Student: How can an antibody grip a surface where charged side chains lie among exposed leucine, valine and tryptophan? The site spans helices and a loop in a helix-turn-helix domain-containing protein from Corynebacterium.

Target: MSKRTKRQYSFDTKMEILRRHKAGELKSDLAKEYGLSSPALINHWVWQVNKGGPDALRPKPKGRPKGSARPAPVTEEDK

Starting antibody Fv: VH: QVQLQESGPGLVAPSQSLSITCTVSGFSLTSIGVNWVRQPPGKGLEWLGMISLKGHTEYNSALKSRLSISKDNSKSQVFLKMNSLHTDDTARYYCARNGMNFFDYWGQGTTVTVSS VL: DIVLTQSPASLSASVGETVTITCRASGNIFEILAWYQQKQGKSPQLLVYYADNLADGVPSRFSGSGSGTQYSLKINSLQPDDFGSYYCQHDLDYYTFGGGTKLEIK

Predicted complex (target, then binder):
């Protein structure tokens, strides 16, 4: 039972969470509502937007070999 | 123009409770959360807790058992209550508006002295 | 829990000198770090956010830098108005401040 698939969140979902966080909603509440493993994911998304603008949250159009694209990477385990 | 102003009791006896009011203007408490911070004389800043636009609270874990934060949106007021005061709770108490991962506006602070 | 450790705790310097204050985090904070300046008898004021962005109205002789666990605030050409205390701050589950650095006139 080996492999755990990383949870993926759409661009629209990430942007909505960041909008609500900017408005002052608690990261812990947002994490519970959206099923995030940790509020720290929201900090990671803030960091990504700070570095590369909102487009940094989009899934990459090219993934690995063979047209098996993965969404743009925020992984809960990397926190 | 965004402003925050704290009003507190000044002098309080040990073992009693502290109540401080933060009155805000220039923004709505239904739109932006507020944080509480204290600073003992000659010492650093200590975050106490916050209340979100939705009325949900988070607290400094070291103080959580003694703290309660609430608000009245219609009066534009945020309230801090701290129970079981010690002389170590002597400090200047601030409220500050929540920014995105920082505090963009601060009140002037109010000094509370805990002494017999 | 993230712990922020500032150094030095106090620093004496002369007008015109360049000084650097550091803030170290107990874990990666992804540049989610703010700096505040507190002048004697005044409330703290935001100086830097997201590690290296100056708040509005802050003179360009201030600069923030860092990544991962190590962050710095640099003040070039120190002015009399720069003396006071400096605090770093991070937000994860809740806000935490560094212990502060007091910058005094030599």
């Amino acid at each position: 039972m080996s492999k755990r698939t990383k949870r993926q969140y759409s661009f629209d979902t990430k942007m909505e969470i960041l909008r609500r966080h900017k408005a002052g909603e608690l990261k812990s509440d947002l994490a519970k509502e959206y099923g995030l493993s940790s509020p720290a994911l929201i900090n990671h998304w803030v960091w990504q937007v700070n570095k590369g603008g909102p487009d940094a949250l989009r899934p990459k159009p090219k993934g690995r070999p063979k047209g098996s694209a993965r969404p743009a990477p925020v992984t809960e385990e990397d926190k | 123009q965004v402003q925050l102003q704290e009003s507190g009791p000044g002098l309080v006896a040990p073992s009693q409770s502290l109540s401080i009011t933060c009155t805000v203007s220039g923004f709505s408490l239904t739109s932006i959360g507020v944080n509480w911070v204290r600073q003992p004389p000659g010492k650093g800043l200590e975050w106490l807790g916050m209340i979100s636009l939705k009325g949900h609270t988070e607290y400094n874990s070291a103080l959580k058992s003694r703290l309660s934060i609430s608000k009245d949106n219609s009066k534009s007021q945020v309230f801090l209550k701290m129970n079981s005061l010690h002389t170590d709770d002597t400090a200047r108490y601030y409220c500050a508006r929540n920014g995105m991962n920082f505090f963009d506006y601060w009140g002037q602070g109010t000094t509370v002295t805990v002494s017999s | 829990d993230i712990v922020l450790t500032q150094s030095p705790a106090s620093l004496s310097a002369s007008v015109g000198e360049t000084v650097t204050i550091t803030c170290r985090a107990s874990g990666n904070i992804f540049e989610i770090l703010a700096w505040y300046q507190q002048k004697q008898g005044k409330s703290p004021q935001l100086l830097v956010y997201y590690a290296d962005n100056l708040a509005d109205g802050v003179p360009s002789r201030f600069s923030g830098s860092g990544s991962g666990t190590q962050y710095s605030l640099k003040i070039n050409s120190l002015q009399p108005d720069d003396f006071g205390s400096y605090y770093c701050q991070h937000d994860l589950d809740y806000y935490t401040f560094g212990g502060g650095t007091k910058l005094e006139i030599k």

Tutor: It has to cover greasy surface while giving buried polar groups a partner. All structures and effects here are computed, with no experiment to confirm them. Numbering is sequential along each chain. HC and LC mark the antibody's heavy and light chains; unlabelled residues are the target's.

Student: The first round combines HC S52->F, HC L53->A and LC D91->G. What do those positions touch?

Tutor: HC S52 meets L26, HC L53 covers A23, G24 and E25, and LC D91 forms a salt bridge with K27 and a backbone hydrogen bond with N43. The modelled interaction gets much weaker, leaving no reliable pose. Crowding, lost coverage or the missing charge could each contribute.

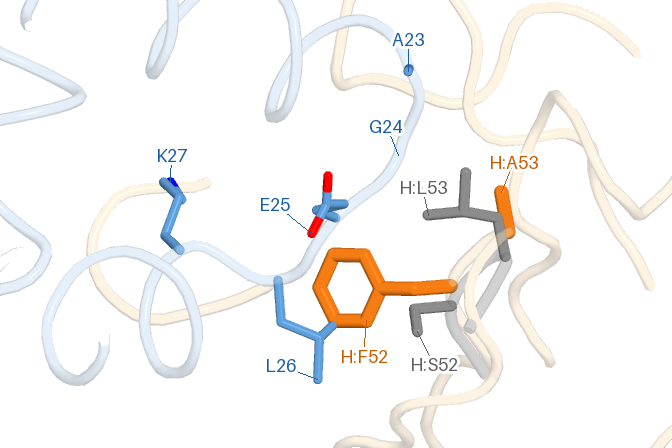
HC L53->A and HC S52->F beside target A23 to K27, with old side chains gray, new ones orange and the target blue. The close-ups each come from a single predicted structure, whose polar contacts are dashed; the discussion ignores those that don't recur across predictions.

Student: What about HC I32->L, HC S52->V and LC L92->I?

Tutor: HC I32 grazes A23, HC S52 meets L26, and LC L92 touches A40 while its backbone bonds to K27. The modelled interaction weakens. HC L32 and HC V52 add contact, but LC I92 loses A40, the pose shifts, and HC E58 drops its hydrogen bond to S28. Local gains apparently cost fit elsewhere.

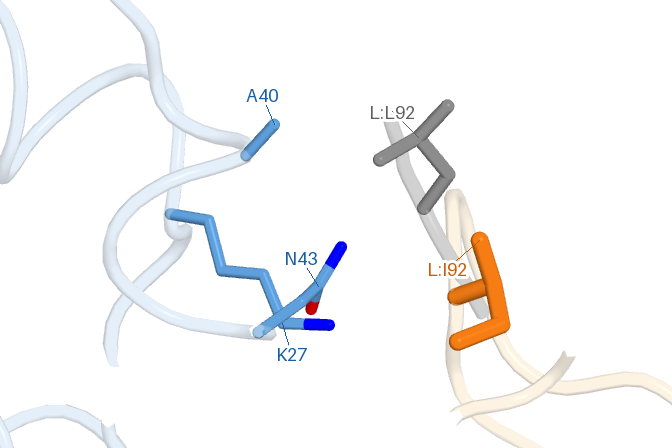
LC L92->I with target K27, A40 and N43.

Student: And LC N53->R?

Tutor: That CDR-L2 asparagine only brushes N50. The modelled interaction gets stronger, making this the incumbent, the design that further mutations build on. Arginine lies against N50 and hydrogen-bonds to its backbone, probably thanks to its longer reach.

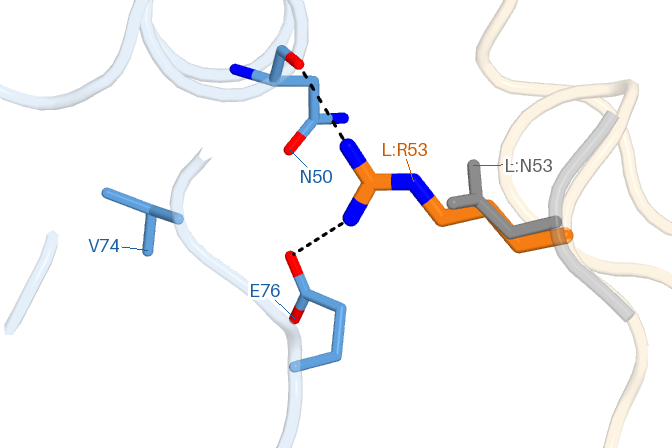
LC N53->R with target N50, V74 and E76.

Student: What happens with LC I32->F?

Tutor: The isoleucine, in CDR-L1, rests against N43 and V46. The swap makes the modelled interaction far weaker, and no dependable pose emerges. A rigid ring may be too bulky here.

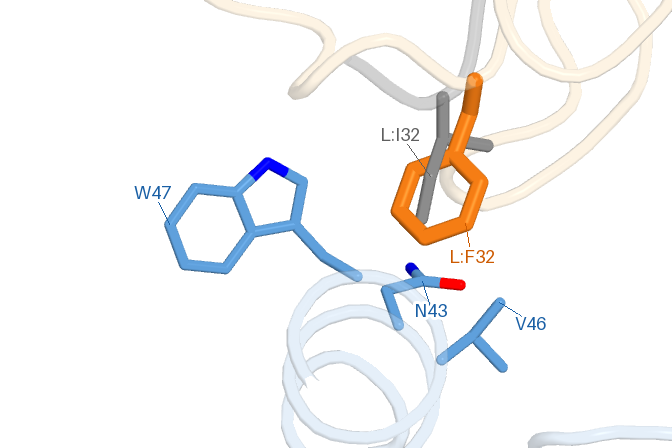
LC I32->F with target N43, V46 and W47.

Student: And HC I32->L by itself?

Tutor: From a glancing contact with A23, the change gives a weaker modelled interaction. Leucine sits closer against A23, but CDR-H2 loses contacts with G24, L26 and S28. Moving the branch point seems to disturb the neighbouring loop's fit.

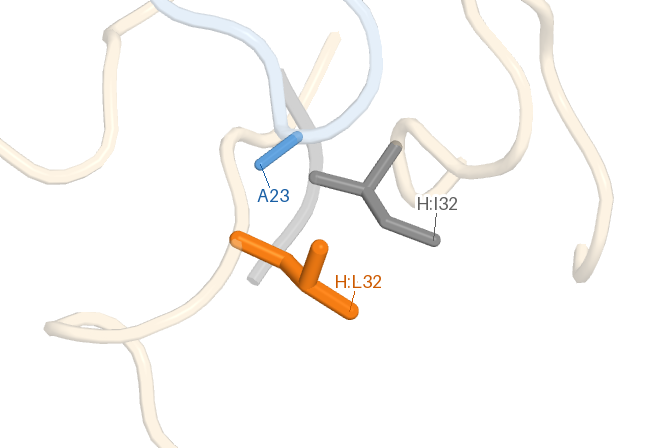
HC I32->L with target A23.

Student: Next come HC S31->R, HC I32->V and LC E31->K.

Tutor: Both HC residues skim A23, while LC E31 touches W47 and pairs with K51. The modelled interaction is much weaker, with no trustworthy pose. Putting lysine opposite K51 is a plausible cause, though it is not isolated.

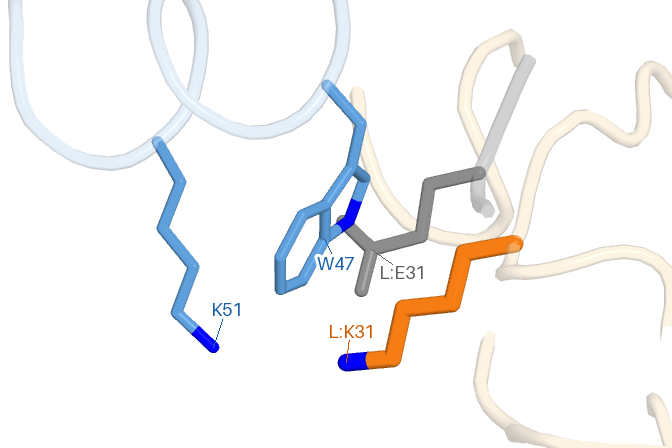
LC E31->K with target W47 and K51.

Student: How about HC N101->A, LC I32->R and LC R53->K?

Tutor: HC N101 hydrogen-bonds to H21, LC I32 contacts N43 and V46, and LC R53 holds N50. The modelled interaction weakens sharply and the pose becomes uncertain. Alanine cannot keep a side-chain hydrogen bond, and arginine may fit poorly beside V46.

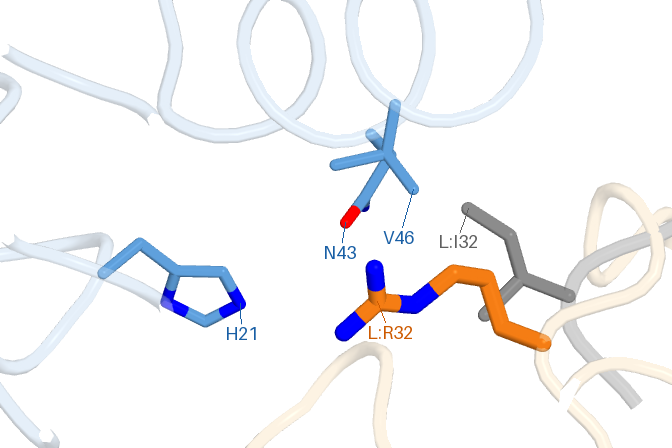
LC I32->R with target H21, N43 and V46.

Student: Suppose we take HC N101->Q, LC Y50->L and LC R53->G.

Tutor: HC N101 bonds to H21, LC Y50 covers V46 and N50, and LC R53 bonds to N50. A weaker modelled interaction results. Glutamine keeps the H21 bond, and leucine still meets V46 and makes a backbone bond with N50. Glycine has no lasting contact, however, and CDR-H2 loses some of its hold. Removing the helpful arginine probably contributes.

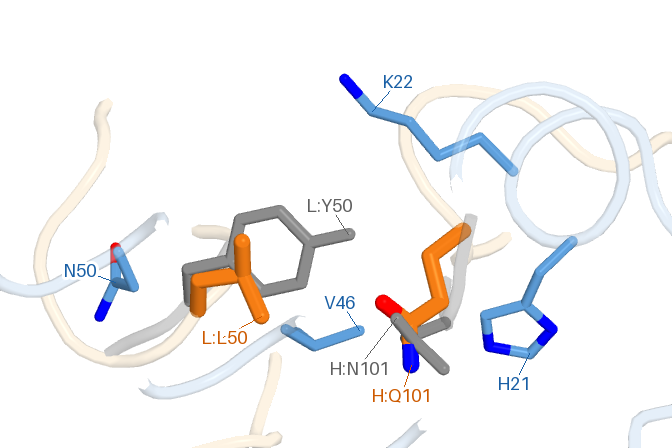
HC N101->Q and LC Y50->L with target H21, K22, V46 and N50.

Student: What of LC E31->I, LC Y49->M and LC Y50->A?

Tutor: LC E31 meets W47 and K51, LC Y50 meets V46 and N50, and the framework residue LC Y49 has no regular target contact. The modelled interaction becomes far weaker, without a credible pose. Giving up a salt bridge and a broad ring together may strip too much from this helix.

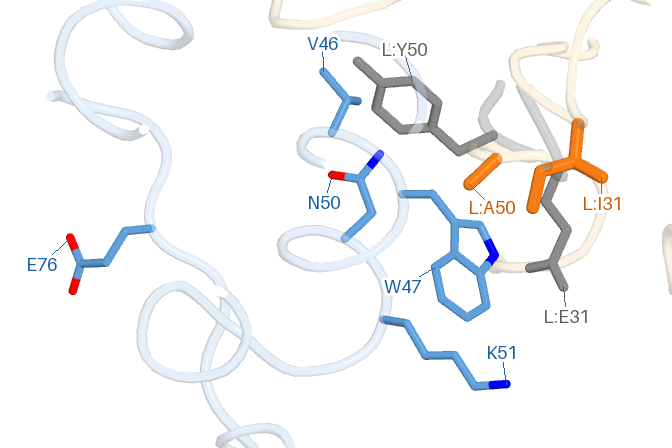
LC E31->I and LC Y50->A with target V46, W47, N50 and K51.

Student: Now HC S52->D, HC H56->E and LC F30->Y?

Tutor: HC S52 and HC H56 touch L26, the histidine also bonds to D29, and LC F30 lies against H44 and W47. This round greatly weakens the modelled interaction. Tyrosine keeps W47 and trades H44 for N43. Both new acids sit near D29, and HC D52 also near E25, so repulsion is the likely problem.

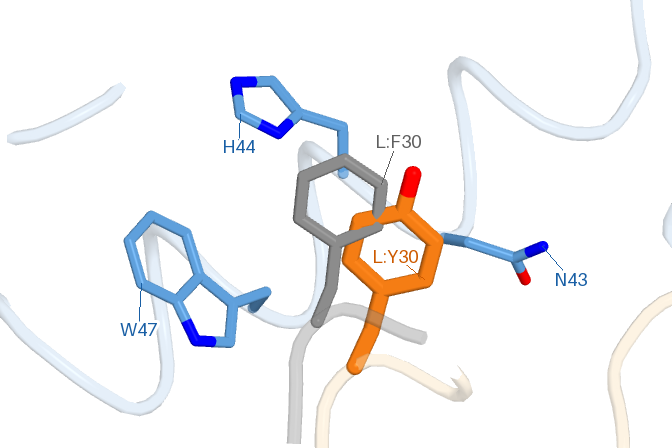
LC F30->Y with target N43, H44 and W47.

Student: And HC S31->L, HC M100->Y and LC R53->N?

Tutor: HC S31 grazes A23, HC M100 in CDR-H3 nestles among H21, K22 and V46, and LC R53 grips N50. The modelled interaction gets much weaker. Leucine still only grazes A23 and asparagine bonds to N50, but tyrosine merely brushes K22. Flexible methionine may fit where a ring cannot, although undoing the arginine probably costs something too.

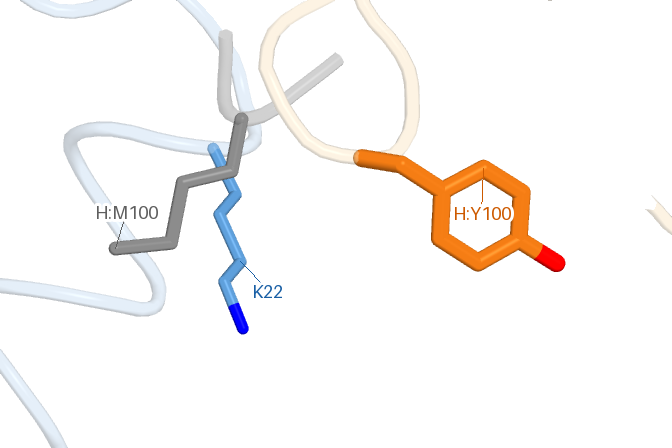
HC M100->Y with target K22.

Student: What do HC L53->F, HC E58->D and LC F30->W do?

Tutor: HC L53 covers A23 to E25, HC E58 touches L26 and bonds to S28, and LC F30 meets H44 and W47. Together the mutations make the modelled interaction stronger, and all enter the incumbent. Phenylalanine covers the same stretch, aspartate hardly reaches L26 or S28, and tryptophan adds N43. LC E31 also gains a hydrogen bond to W47. Broader aromatic coverage could explain the gain, but no single mutation can be credited.

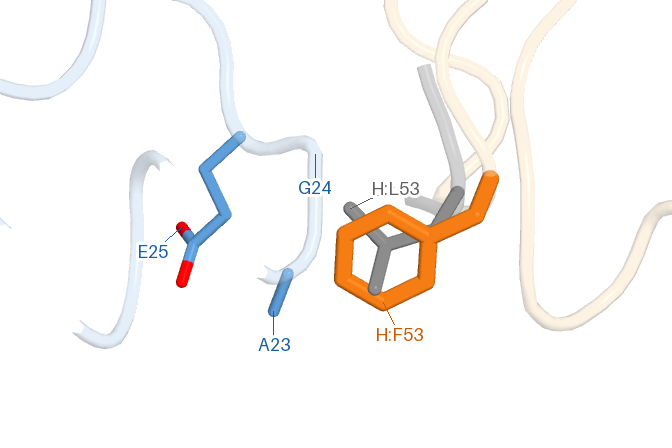
HC L53->F with target A23, G24 and E25.

Student: Then HC S52->P, HC T57->G and LC D93->N?

Tutor: HC S52 touches L26, HC T57 skims it, and LC D93 meets P39. The modelled interaction is far weaker, and the pose is unresolved. Proline restricts a backbone and glycine loosens it, so CDR-H2 may change shape.

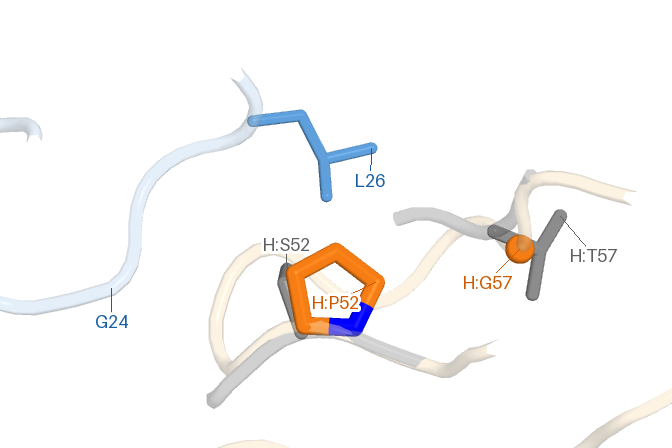
HC S52->P and HC T57->G with target G24 and L26.

Student: What about LC E31->R, LC D91->N and LC L92->I?

Tutor: The acids pair with K51 and K27 respectively, while LC L92 touches A40 and bonds to K27 through its backbone. The modelled interaction weakens greatly, with no reliable placement. Reversing one charge and neutralising the other probably leaves those lysines without partners.

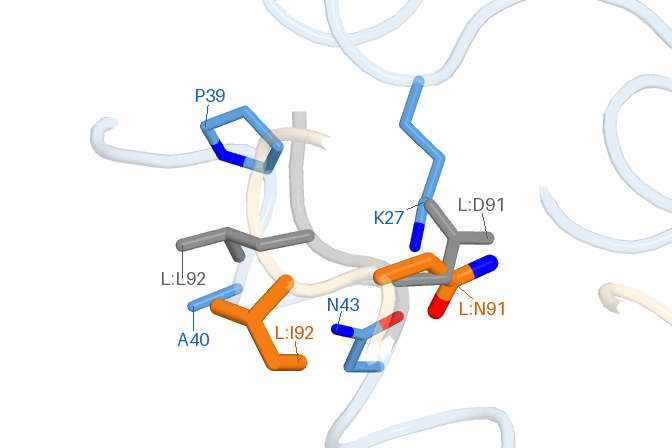
LC D91->N and LC L92->I with target K27, P39, A40 and N43.

Student: And LC I32->A?

Tutor: Replacing the side chain that meets N43 and V46 leaves a much weaker modelled interaction. Alanine loses V46 and only grazes K27 and N43. The pose shifts, and even CDR-H2 loses contacts. Taken with phenylalanine, this suggests a closely sized space.

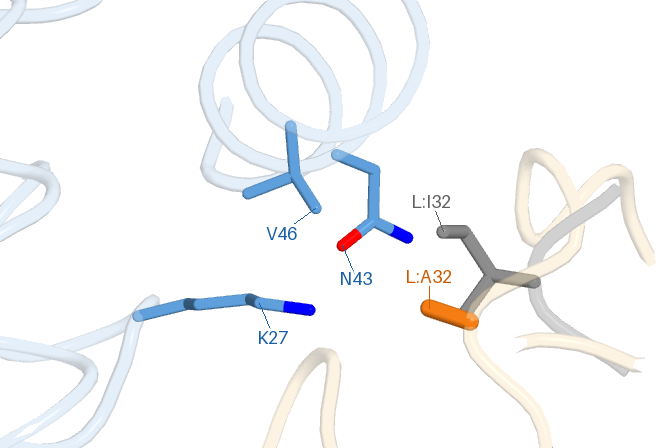
LC I32->A with target K27, N43 and V46.

Student: How do HC F53->W, HC K54->F and LC D93->L fare?

Tutor: HC F53 covers A23 to E25, HC K54 pairs with E25 despite nearby R20, and LC D93 touches P39. The modelled interaction gets far weaker, and no convincing pose remains. The missing salt bridge or the adjacent bulky rings might be responsible.

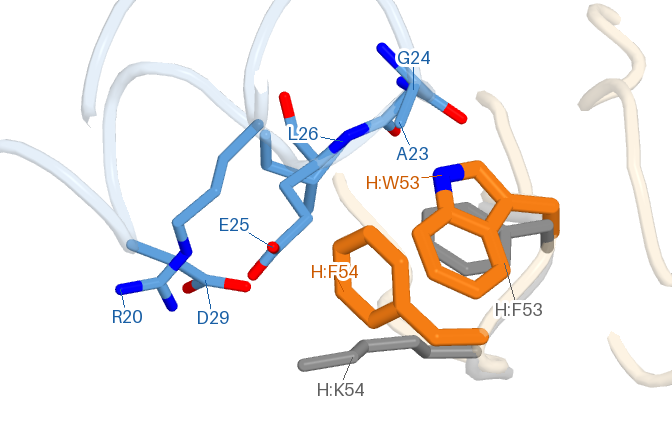
HC F53->W and HC K54->F with target R20, A23, G24, E25, L26 and D29.

Student: What about LC I32->R alone?

Tutor: Again the isoleucine starts against N43 and V46. The modelled interaction is much weaker, with an uncertain pose, so this mutation does harm without its earlier companions. A long, charged side chain presumably suits neither the space nor the greasy V46.

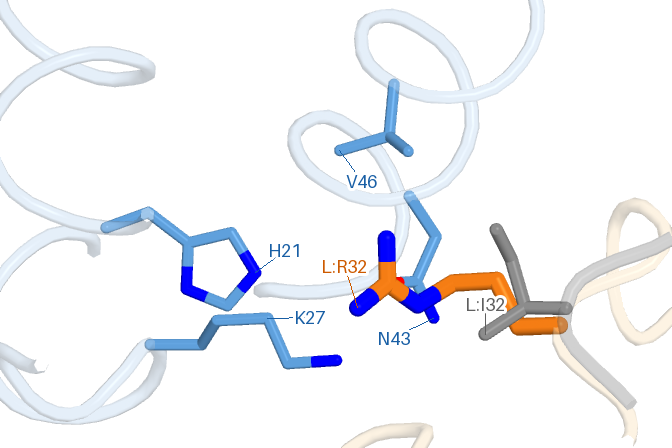
LC I32->R with target H21, K27, N43 and V46.

Student: And HC S31->V, HC M50->Q and LC D93->Q?

Tutor: HC S31 brushes A23, HC M50 touches L26, and LC D93 meets P39. The modelled interaction strengthens, and this becomes the incumbent. HC V31 and HC Q50 keep similar contacts, LC Q93 meets S28 instead of P39, and HC D58 gains a hydrogen bond to S28. A better fit around S28 may help, though the mutations' shares are unknown.

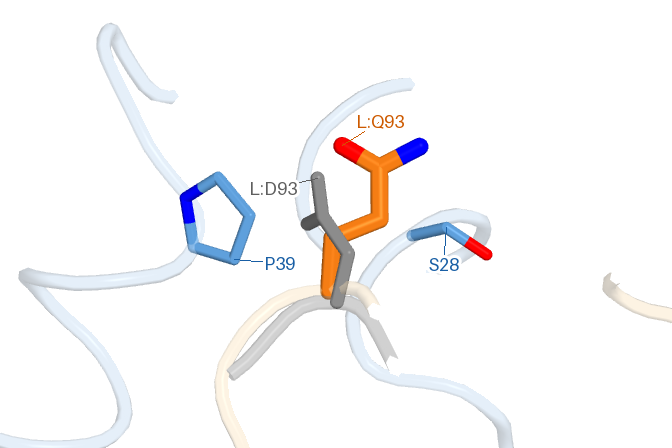
LC D93->Q with target S28 and P39.

Student: Which design comes out best overall?

Tutor: That one, carrying HC S31->V, HC M50->Q, HC L53->F, HC E58->D, LC F30->W, LC N53->R and LC D93->Q. Its predicted pose is confident, and its modelled interaction is far stronger than the starting design's.

Final design: VH: QVQLQESGPGLVAPSQSLSITCTVSGFSLTVIGVNWVRQPPGKGLEWLGQISFKGHTDYNSALKSRLSISKDNSKSQVFLKMNSLHTDDTARYYCARNGMNFFDYWGQGTTVTVSS VL: DIVLTQSPASLSASVGETVTITCRASGNIWEILAWYQQKQGKSPQLLVYYADRLADGVPSRFSGSGSGTQYSLKINSLQPDDFGSYYCQHDLQYYTFGGGTKLEIK

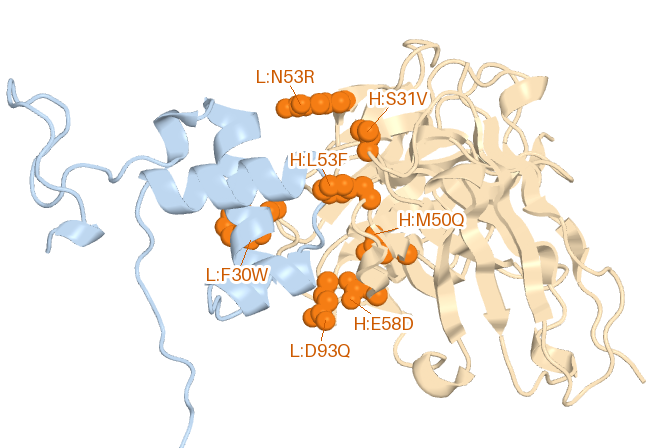
The whole final complex, with the target pale blue, the antibody pale orange and side chains that differ from the start as orange spheres.

Student: So what does this target want from a binder?

Tutor: Single mutations give the clearest lessons. The predictions favor medium-sized, greasy LC I32 against N43 and V46, over alanine, phenylalanine or arginine. They also favor LC R53 reaching the backbone of N50, and isoleucine over leucine at HC 32.

The rest comes from combined mutations and is less certain. The favored design spreads aromatic rings over the target: LC W30 on W47, LC Y50 on V46 and N50, and HC F53 on A23 to E25. Small HC S52 sits by L26, and flexible HC M100 lies among H21, K22 and V46. Charges are matched, LC E31 with K51, LC D91 with K27 and HC K54 with E25, while HC N101, HC H56 and HC D58 hydrogen-bond to H21, D29 and S28. The predictions argue against acids near E25 and D29, positive charges facing K51, and giving up those salt bridges.